# A helical minibinder for phosphoenolpyruvate--glycerone phosphotransferase

A methionine near the end of a helix marked this site on phosphoenolpyruvate--glycerone phosphotransferase, with a polar loop just beyond it and a partly hydrophobic helix alongside. The binder was an 82-residue helical miniprotein. All structures, and the effect of every sequence change, were computed rather than measured.

Target sequence: MTVSLVIVSHSERLAHGVAELAGQMAQGEVTIAVAGGSADGSLGTSIDKVMDALQQANSPDGTLVLLDLGSAVMTTEMAIEALAPEQAERIKISSAPLVEGAVIAAVEASTGSNLDEVAQAAEGAVMVPKVRDKESE

Starting binder: NDEEFIKKLEMMLGILKKLEEILDKSDLSKEEKNELYEELKEIFRELKDIERKADDDNEKINKMIREVKVMIYQLTFQVNLQ

Backbone model:
Amino acid sequence: MTVSLVIVSHSERLAHGVAELAGQMAQGEVTIAVAGGSADGSLGTSIDKVMDALQQANSPDGTLVLLDLGSAVMTTEMAIEALAPEQAERIKISSAPLVEGAVIAAVEASTGSNLDEVAQAAEGAVMVPKVRDKESE
Amino acid sequence: NDEEFIKKLEMMLGILKKLEEILDKSDLSKEEKNELYEELKEIFRELKDIERKADDDNEKINKMIREVKVMIYQLTFQVNLQ
């Protein structure tokens, strides 16, 4: 078992796209569940979808939740409060950028890192540049 | 001790640079890429061992650890998405 990931997004398509990319980064060795969109599939969040994803991704090693926007935090917290306390204690909500954080979290989890290490690595994604300035020296 | 950690980190950086060259120059099969992925995971486990044992306030070691991590993430991306 490894740390699992849950992708929460206001967009169902975005959540699936991030999960596809992060899943490929870990070669399918990490459990990743998604909660995207409102109950009817429109843009928004759904407490029920987040609860389902958290149950689907339940792991004794814990779960890291990644969000597209801070407005998903309340929905996620409400979903976590509805779970059994033992599971809720093993869930962290990440402030990492969604895509970069999910990718790095998946790599970390695939190597057997614990929840705190996975969470810290995901948040460190802000330090990894996507665009290199042309070196003048 | 810190000197031993620095030497191990320099060796890791050297190995990762050679792997990067291999990935840039070669059309590797999926099986060859899977073998490189397993090798990257082994290097990462060794890096975490150094990180747990090393002095947290040694700036040179901390910087080298970050450089190794960034290379591992970037190479893993290339291996698993290309």

The starting design met the target with its second and third helices. Each mutant was built on the running best, the leading design at that point, and compared with it.

## Aromatic contacts of the second and third helices

Phe77→His yielded a binder predicted to grip the target less firmly than the starting design. Phe77, on the binder's third helix, had rested against target Met25. The mutant had no reliable pose, so its contacts were unknown. Histidine is smaller and more polar than phenylalanine, and was probably a poorer partner for the greasy methionine side chain.

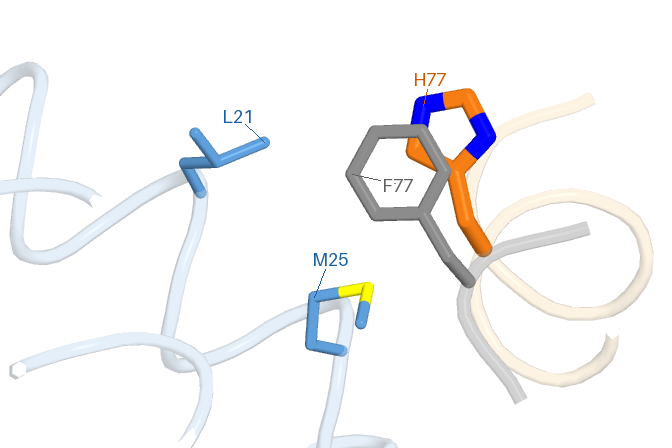
Phe77→His beside target Leu21 and Met25, with the old side chain gray, the new one orange and target residues blue. Here and below, any dashes link polar atoms that lie close in one sampled model; some don't hold up in repeat predictions, and the text doesn't count them.

If tested, Phe44→Asp was expected to come out far behind the running best, still the starting design. Phe44, on the second helix, had covered target Val107, Glu108 and Thr111, and the mutant could not be placed with confidence. Aspartate offered little nonpolar surface and would have brought a negative charge close to Glu108, either of which could explain the loss.

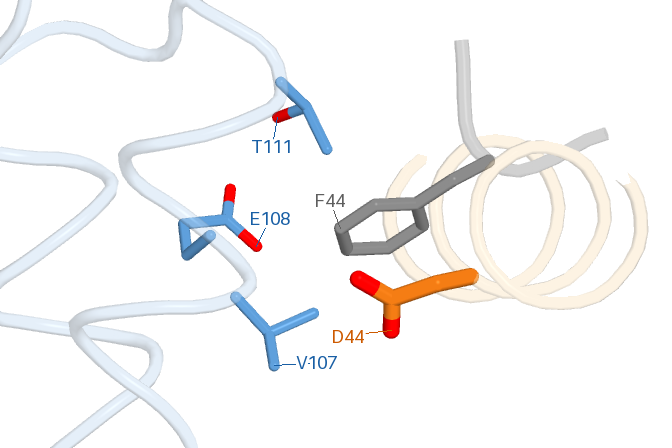
Phe44→Asp with target Val107, Glu108 and Thr111.

## Around target Gln27

After Glu20→Arg + Asn34→Gln, the predicted affinity for the target was higher, and this mutant became the running best. Position 20, on the first helix, had no consistent target contact before or after. Gln34, on the second, hydrogen-bonded to target Gln27 just as Asn34 had, while binder Tyr37 lost a hydrogen bond to target Ser110. The contacts did not explain the gain, and neither replacement could be credited alone.

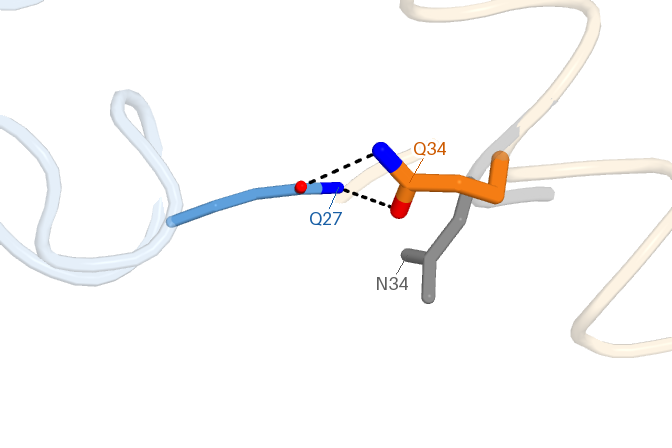
Asn34→Gln with target Gln27.

Asn80→His gave a binder modelled to hold the target less firmly than the running best. Asn80, near the end of the third helix, had hydrogen-bonded to target Gln24, Gln27 and the backbone of Met25. Histidine kept the bonds to Gln24 and Met25 and lay against all three residues, but no longer hydrogen-bonded to Gln27. That missing bond was a plausible cause, even though binder Tyr37 gained one to the Met25 backbone.

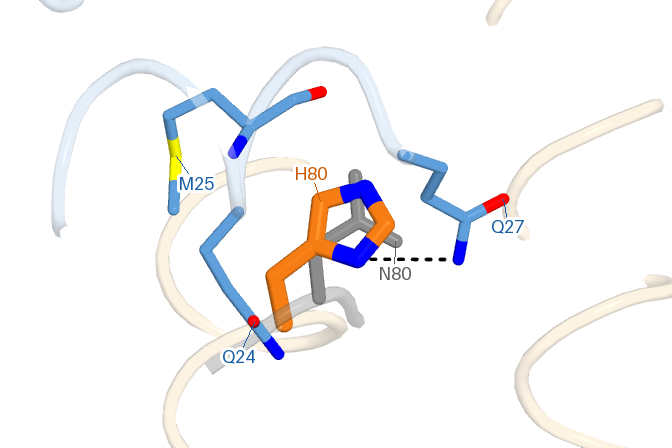
Asn80→His with target Gln24, Met25 and Gln27.

Tyr37→Glu + Gln74→Phe was predicted to finish far behind the running best. Tyr37, on the second helix, had leaned on target Gln27, while Gln74, on the third, had only grazed target Pro129. No dependable pose emerged. Trading a broad ring for an acid near target Glu29 may have been costly, but the new phenylalanine could also have been responsible.

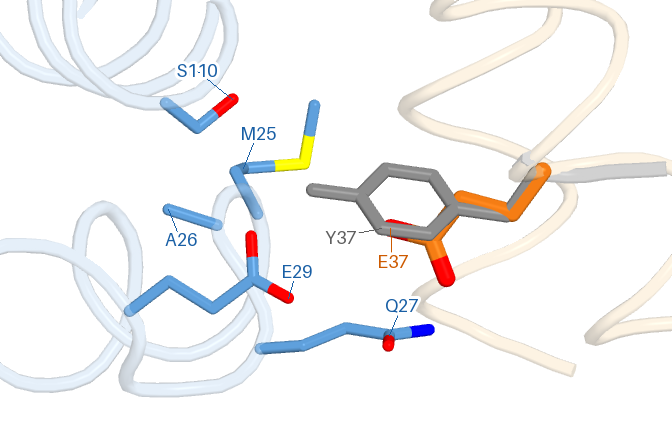
Tyr37→Glu, laid onto the earlier design's pose, with target Met25, Ala26, Gln27, Glu29 and Ser110.

With Asn80→Leu, the computed affinity was lower. Leucine kept the main-chain hydrogen bond to target Gln24 and the packing against Met25, but its side chain could not hydrogen-bond to Gln27 or the Met25 backbone. Binder Gln34 also lost its bond to Gln27, and binder Lys41 its salt bridge to target Glu29. Although it sat beside a methionine, position 80 seemed to need a polar tip.

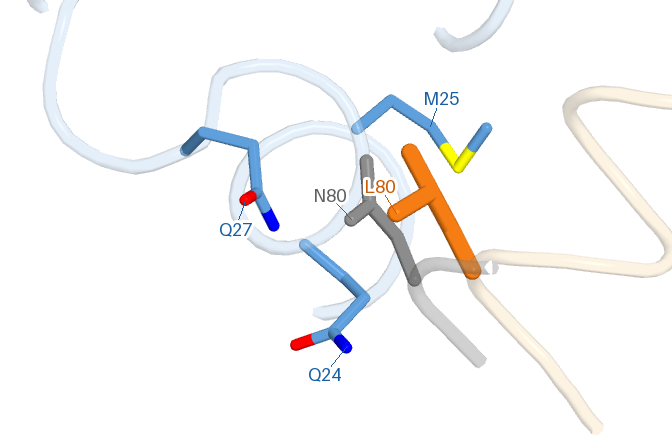
Asn80→Leu with target Gln24, Met25 and Gln27.

Arg66→Gln + Asn80→Glu yielded a binder predicted to grip far less firmly than the running best, with no trustworthy pose. Arg66, on the third helix, had made no lasting target contact. Unlike asparagine, a charged glutamate cannot donate a hydrogen bond to a backbone carbonyl, so it may have fitted poorly by target Met25. The pair also made the binder more negative toward an acidic target, and the two effects could not be separated.

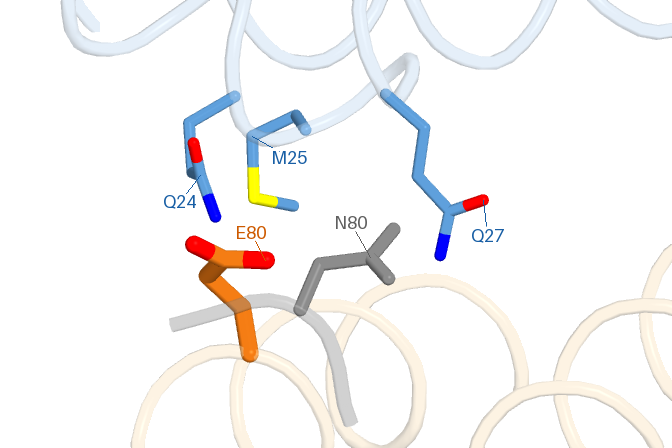
Asn80→Glu, laid onto the earlier design's pose, with target Gln24, Met25 and Gln27.

## The polar patches at target Thr111 and Gln24

If tested, Lys48→Arg was expected to come out ahead of the running best, and it was carried forward. Lys48, on the second helix, had hydrogen-bonded to target Ser113 and to both the side chain and backbone of Thr111. Arginine kept these bonds and added packing against Thr111, Ser113 and Glu117, while binder Lys69 gained a salt bridge to target Glu108. The broad, flat guanidinium group probably covered this helix end more fully than lysine's small amino group.

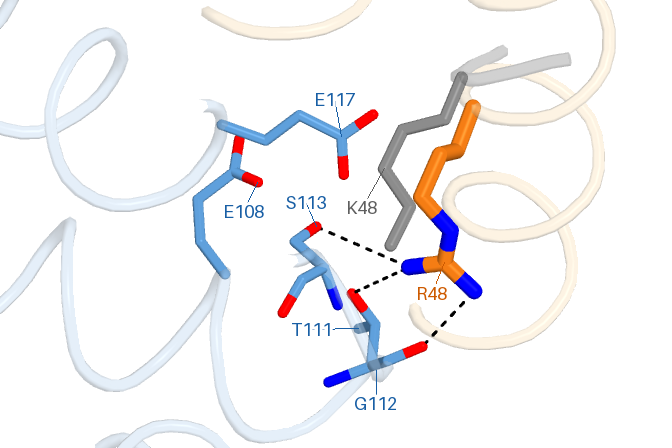
Lys48→Arg with target Glu108, Thr111, Gly112, Ser113 and Glu117.

After Arg48→Asn + Val70→Met, the predicted affinity was much lower. Asn48 only brushed target Glu108 and Ser113, and arginine's hydrogen bonds were gone. Met70, on the third helix, sat against target Val128 as valine had. Binder Phe44 gained contact with target Val107, but binder Lys41, Phe77 and Asn80 each lost some packing. The short reach of Asn48 was the likelier cause, although this mutant did not isolate it.

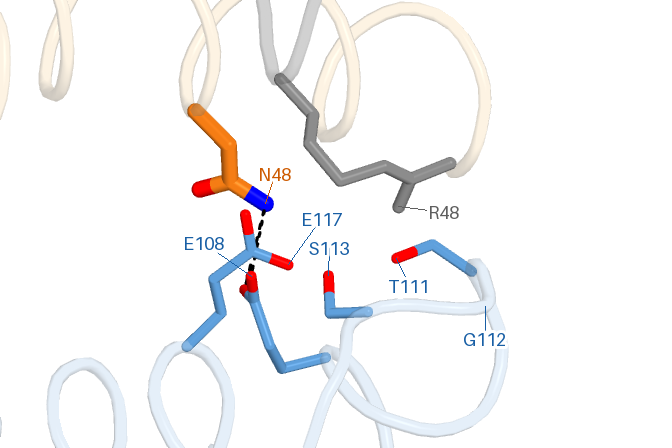
Arg48→Asn with target Glu108, Thr111, Gly112, Ser113 and Glu117.

Asn80→Gln produced a binder predicted to grip the target more firmly, and it became the running best. Glutamine kept the hydrogen bond to target Gln27 and the packing on Met25 and Gln27, but bonded to the backbone of Gln24 in place of that of Met25. Binder Tyr37 took up the Met25 backbone, while binder Lys41 lost contact with target Thr111. The histidine mutant had also gained that Tyr37 bond, so the advantage more likely lay in a longer neutral amide that still bonded to Gln27.

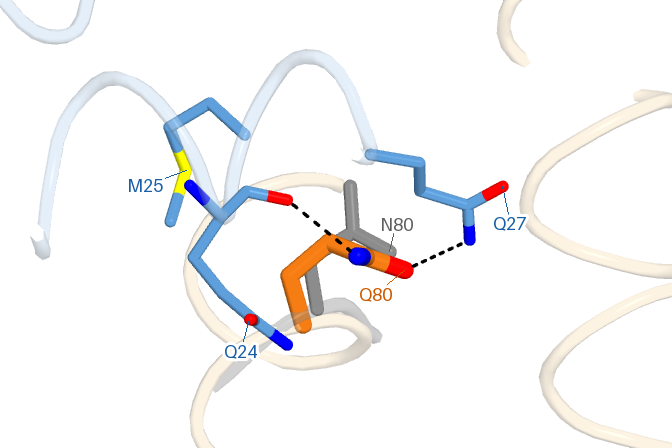
Asn80→Gln with target Gln24, Met25 and Gln27.

## Along the target helix from Ile104 to Thr111

Tyr73→Val was expected to fall far behind the running best in a test. Tyr73, on the third helix, had lain across target Ile104, Val107 and Glu108 and hydrogen-bonded to Glu108. Valine reached only Ile104. The salt bridge from binder Lys69 to Glu108 disappeared, as did the hydrogen bond from binder Gln74 to the backbone of target Pro129. New packing by binder Phe44, Arg45 and Thr76 apparently did not compensate.

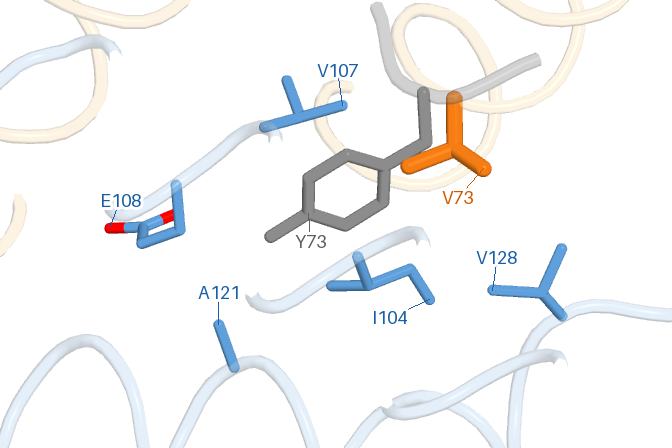
Tyr73→Val with target Ile104, Val107, Glu108, Ala121 and Val128.

After Tyr73→Trp, the modelled affinity was much lower. Despite its size, tryptophan also packed only against target Ile104, and the same bonds from binder Lys69 and Gln74 were lost. A smaller and a larger side chain had now fared alike. This suggested that the site favored tyrosine's particular shape, with a ring over the hydrophobic residues and a hydroxyl placed for target Glu108.

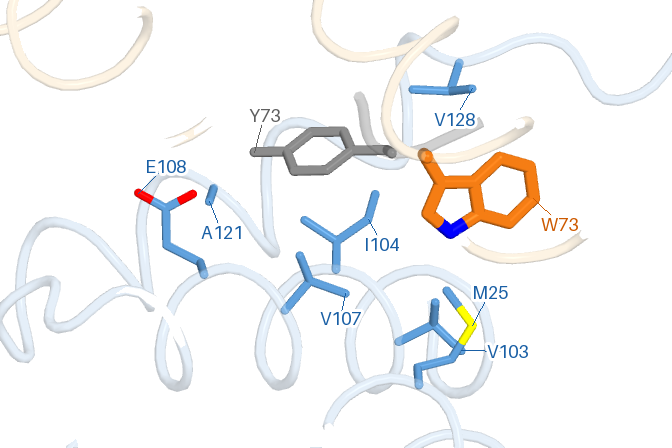
Tyr73→Trp with target Met25, Val103, Ile104, Val107, Glu108, Ala121 and Val128.

Arg48→Leu yielded a binder predicted to grip far less firmly than the running best. Arginine had hydrogen-bonded to target Thr111 and lain against Thr111, Gly112 and Ser113. Leucine found no stable contact, and the binder shifted its pose. Together with the lysine and asparagine results, this implied that position 48 needed a long, positively charged hydrogen-bond donor.

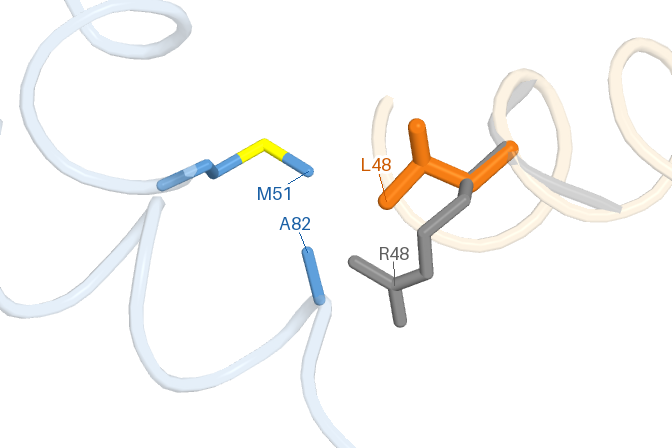
Arg48→Leu, with the old binder laid onto the new pose and target Met51 and Ala82 drawn.

If tested, Phe44→Leu + Thr76→Val was expected to come out ahead of the running best, and both replacements were kept. Leu44 packed against target Glu108 and Thr111 as phenylalanine had. Val76, on the third helix, skimmed target Met25 and Val107 as lightly as threonine had. Binder Lys41 and Arg45 gained packing on Thr111, while binder Lys69 lost its salt bridge to Glu108. A smaller nonpolar residue at 44 may have let the second helix settle closer, or valine may have better suited its nonpolar neighbors, but neither was tried alone.

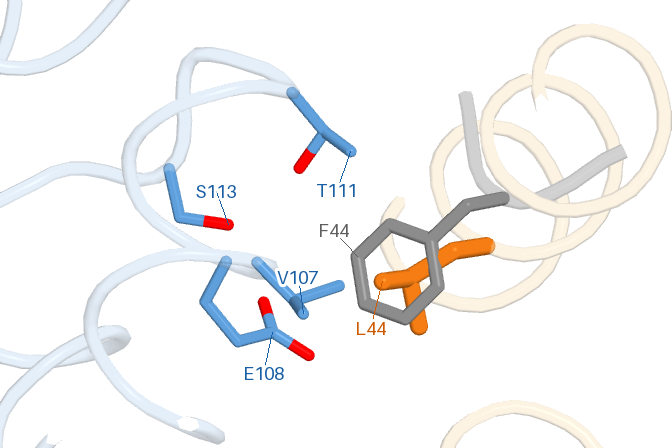
Phe44→Leu with target Val107, Glu108, Thr111 and Ser113.

## The rim of the interface

With Gln34→Leu, the predicted affinity was lower. The hydrogen bond to target Gln27, which both asparagine and glutamine had made, gave way to a glancing contact. Binder Arg20 and Tyr37 gained packing, but binder Leu44 lost touch with target Thr111, Phe77 with target Met25, and Gln80 lost its main-chain bond to target Gln24. An amide at 34 probably helped to keep the rest of the interface seated.

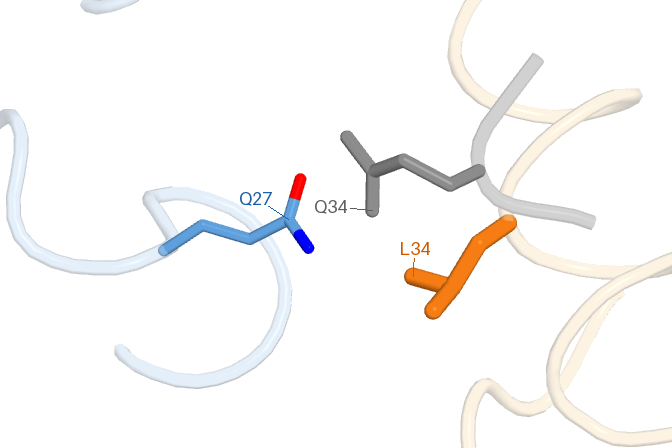
Gln34→Leu with target Gln27.

Arg52→Phe + Val76→Met gave a binder modelled to grip less firmly than the running best. Arg52, on the second helix, had formed a salt bridge with target Glu117, whereas phenylalanine made no regular contact. Met76 pressed against target Val107, and binder Tyr37, Arg48 and Leu81 gained contacts. However, binder Leu44 came away from target Glu108 and Thr111, and binder Tyr73 stopped packing on Glu108. The lost salt bridge, the bulkier methionine or both could have been responsible.

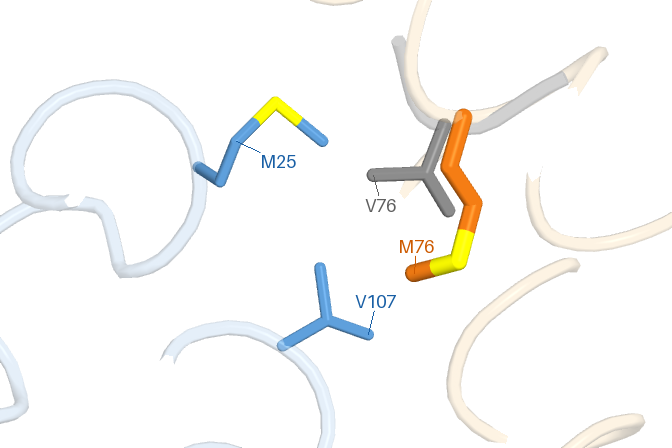
Val76→Met with target Met25 and Val107.

Lys17→Arg + Glu38→Leu was predicted to come out about level with the running best, and was not kept. Position 17, on the first helix, had no steady hold on the target with either residue. On the second helix, Glu38 had just grazed target Gln27, and leucine made no consistent contact. Binder Lys41 gained a hydrogen bond to target Ser110. Both positions were probably too peripheral to matter much.

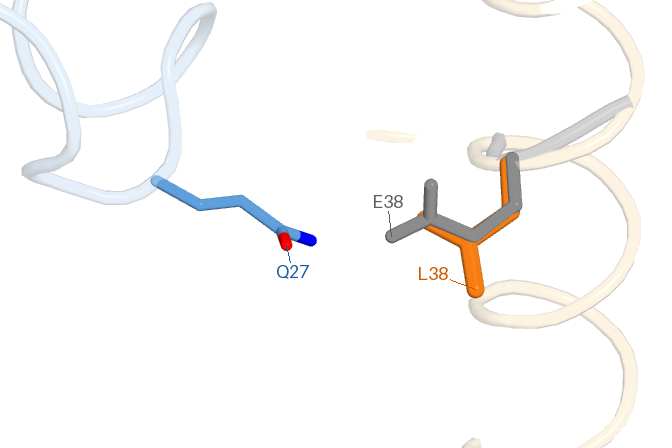
Glu38→Leu with target Gln27.

## The interface as a whole

The best design overall carried Glu20→Arg + Asn34→Gln + Phe44→Leu + Lys48→Arg + Thr76→Val + Asn80→Gln. It was predicted to bind far better than the starting design, and its interface was modelled with confidence.

Final binder: NDEEFIKKLEMMLGILKKLREILDKSDLSKEEKQELYEELKEILRELRDIERKADDDNEKINKMIREVKVMIYQLVFQVQLQ

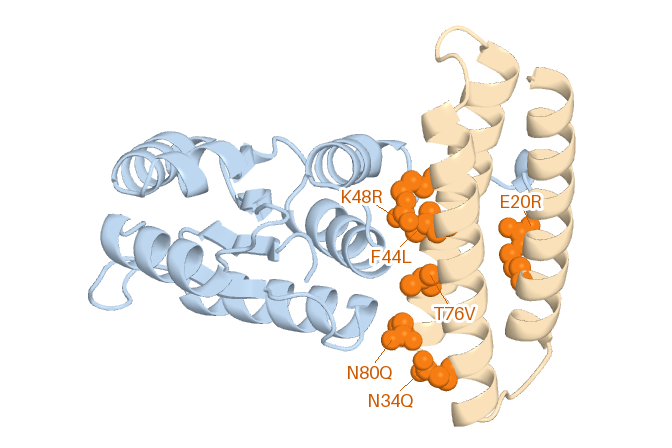
The whole final complex, with the target pale blue, the binder pale orange and the side chains that differ from the start as orange spheres.

The predictions favored a nonpolar center held between two polar ends. In the center, binder Phe77 covered target Met25, Val103 and Ile104, and binder Leu81 lay on target Leu21 and Met25. Binder Tyr73 spanned target Ile104 and Glu108 and hydrogen-bonded to the latter. Position 44 suited a nonpolar side chain, leucine or phenylalanine, against target Glu108 and Thr111.

At one end, the predictions favored neutral amides at binder positions 34 and 80, both bonding to target Gln27, with glutamine preferred at 80 and binder Tyr37 alongside. At the other, they favored arginine at 48 for target Thr111 and Ser113, supported in the final model by binder Arg45 on Thr111 and binder Arg52 paired with target Glu117.

They disfavored histidine at 77, aspartate at 44, valine or tryptophan at 73, histidine at 80, and leucine in place of the hydrogen-bonding residues at 34, 48 or 80. Glutamate at 37 or 80 and asparagine at 48 also looked best avoided, although each was seen only alongside a second replacement.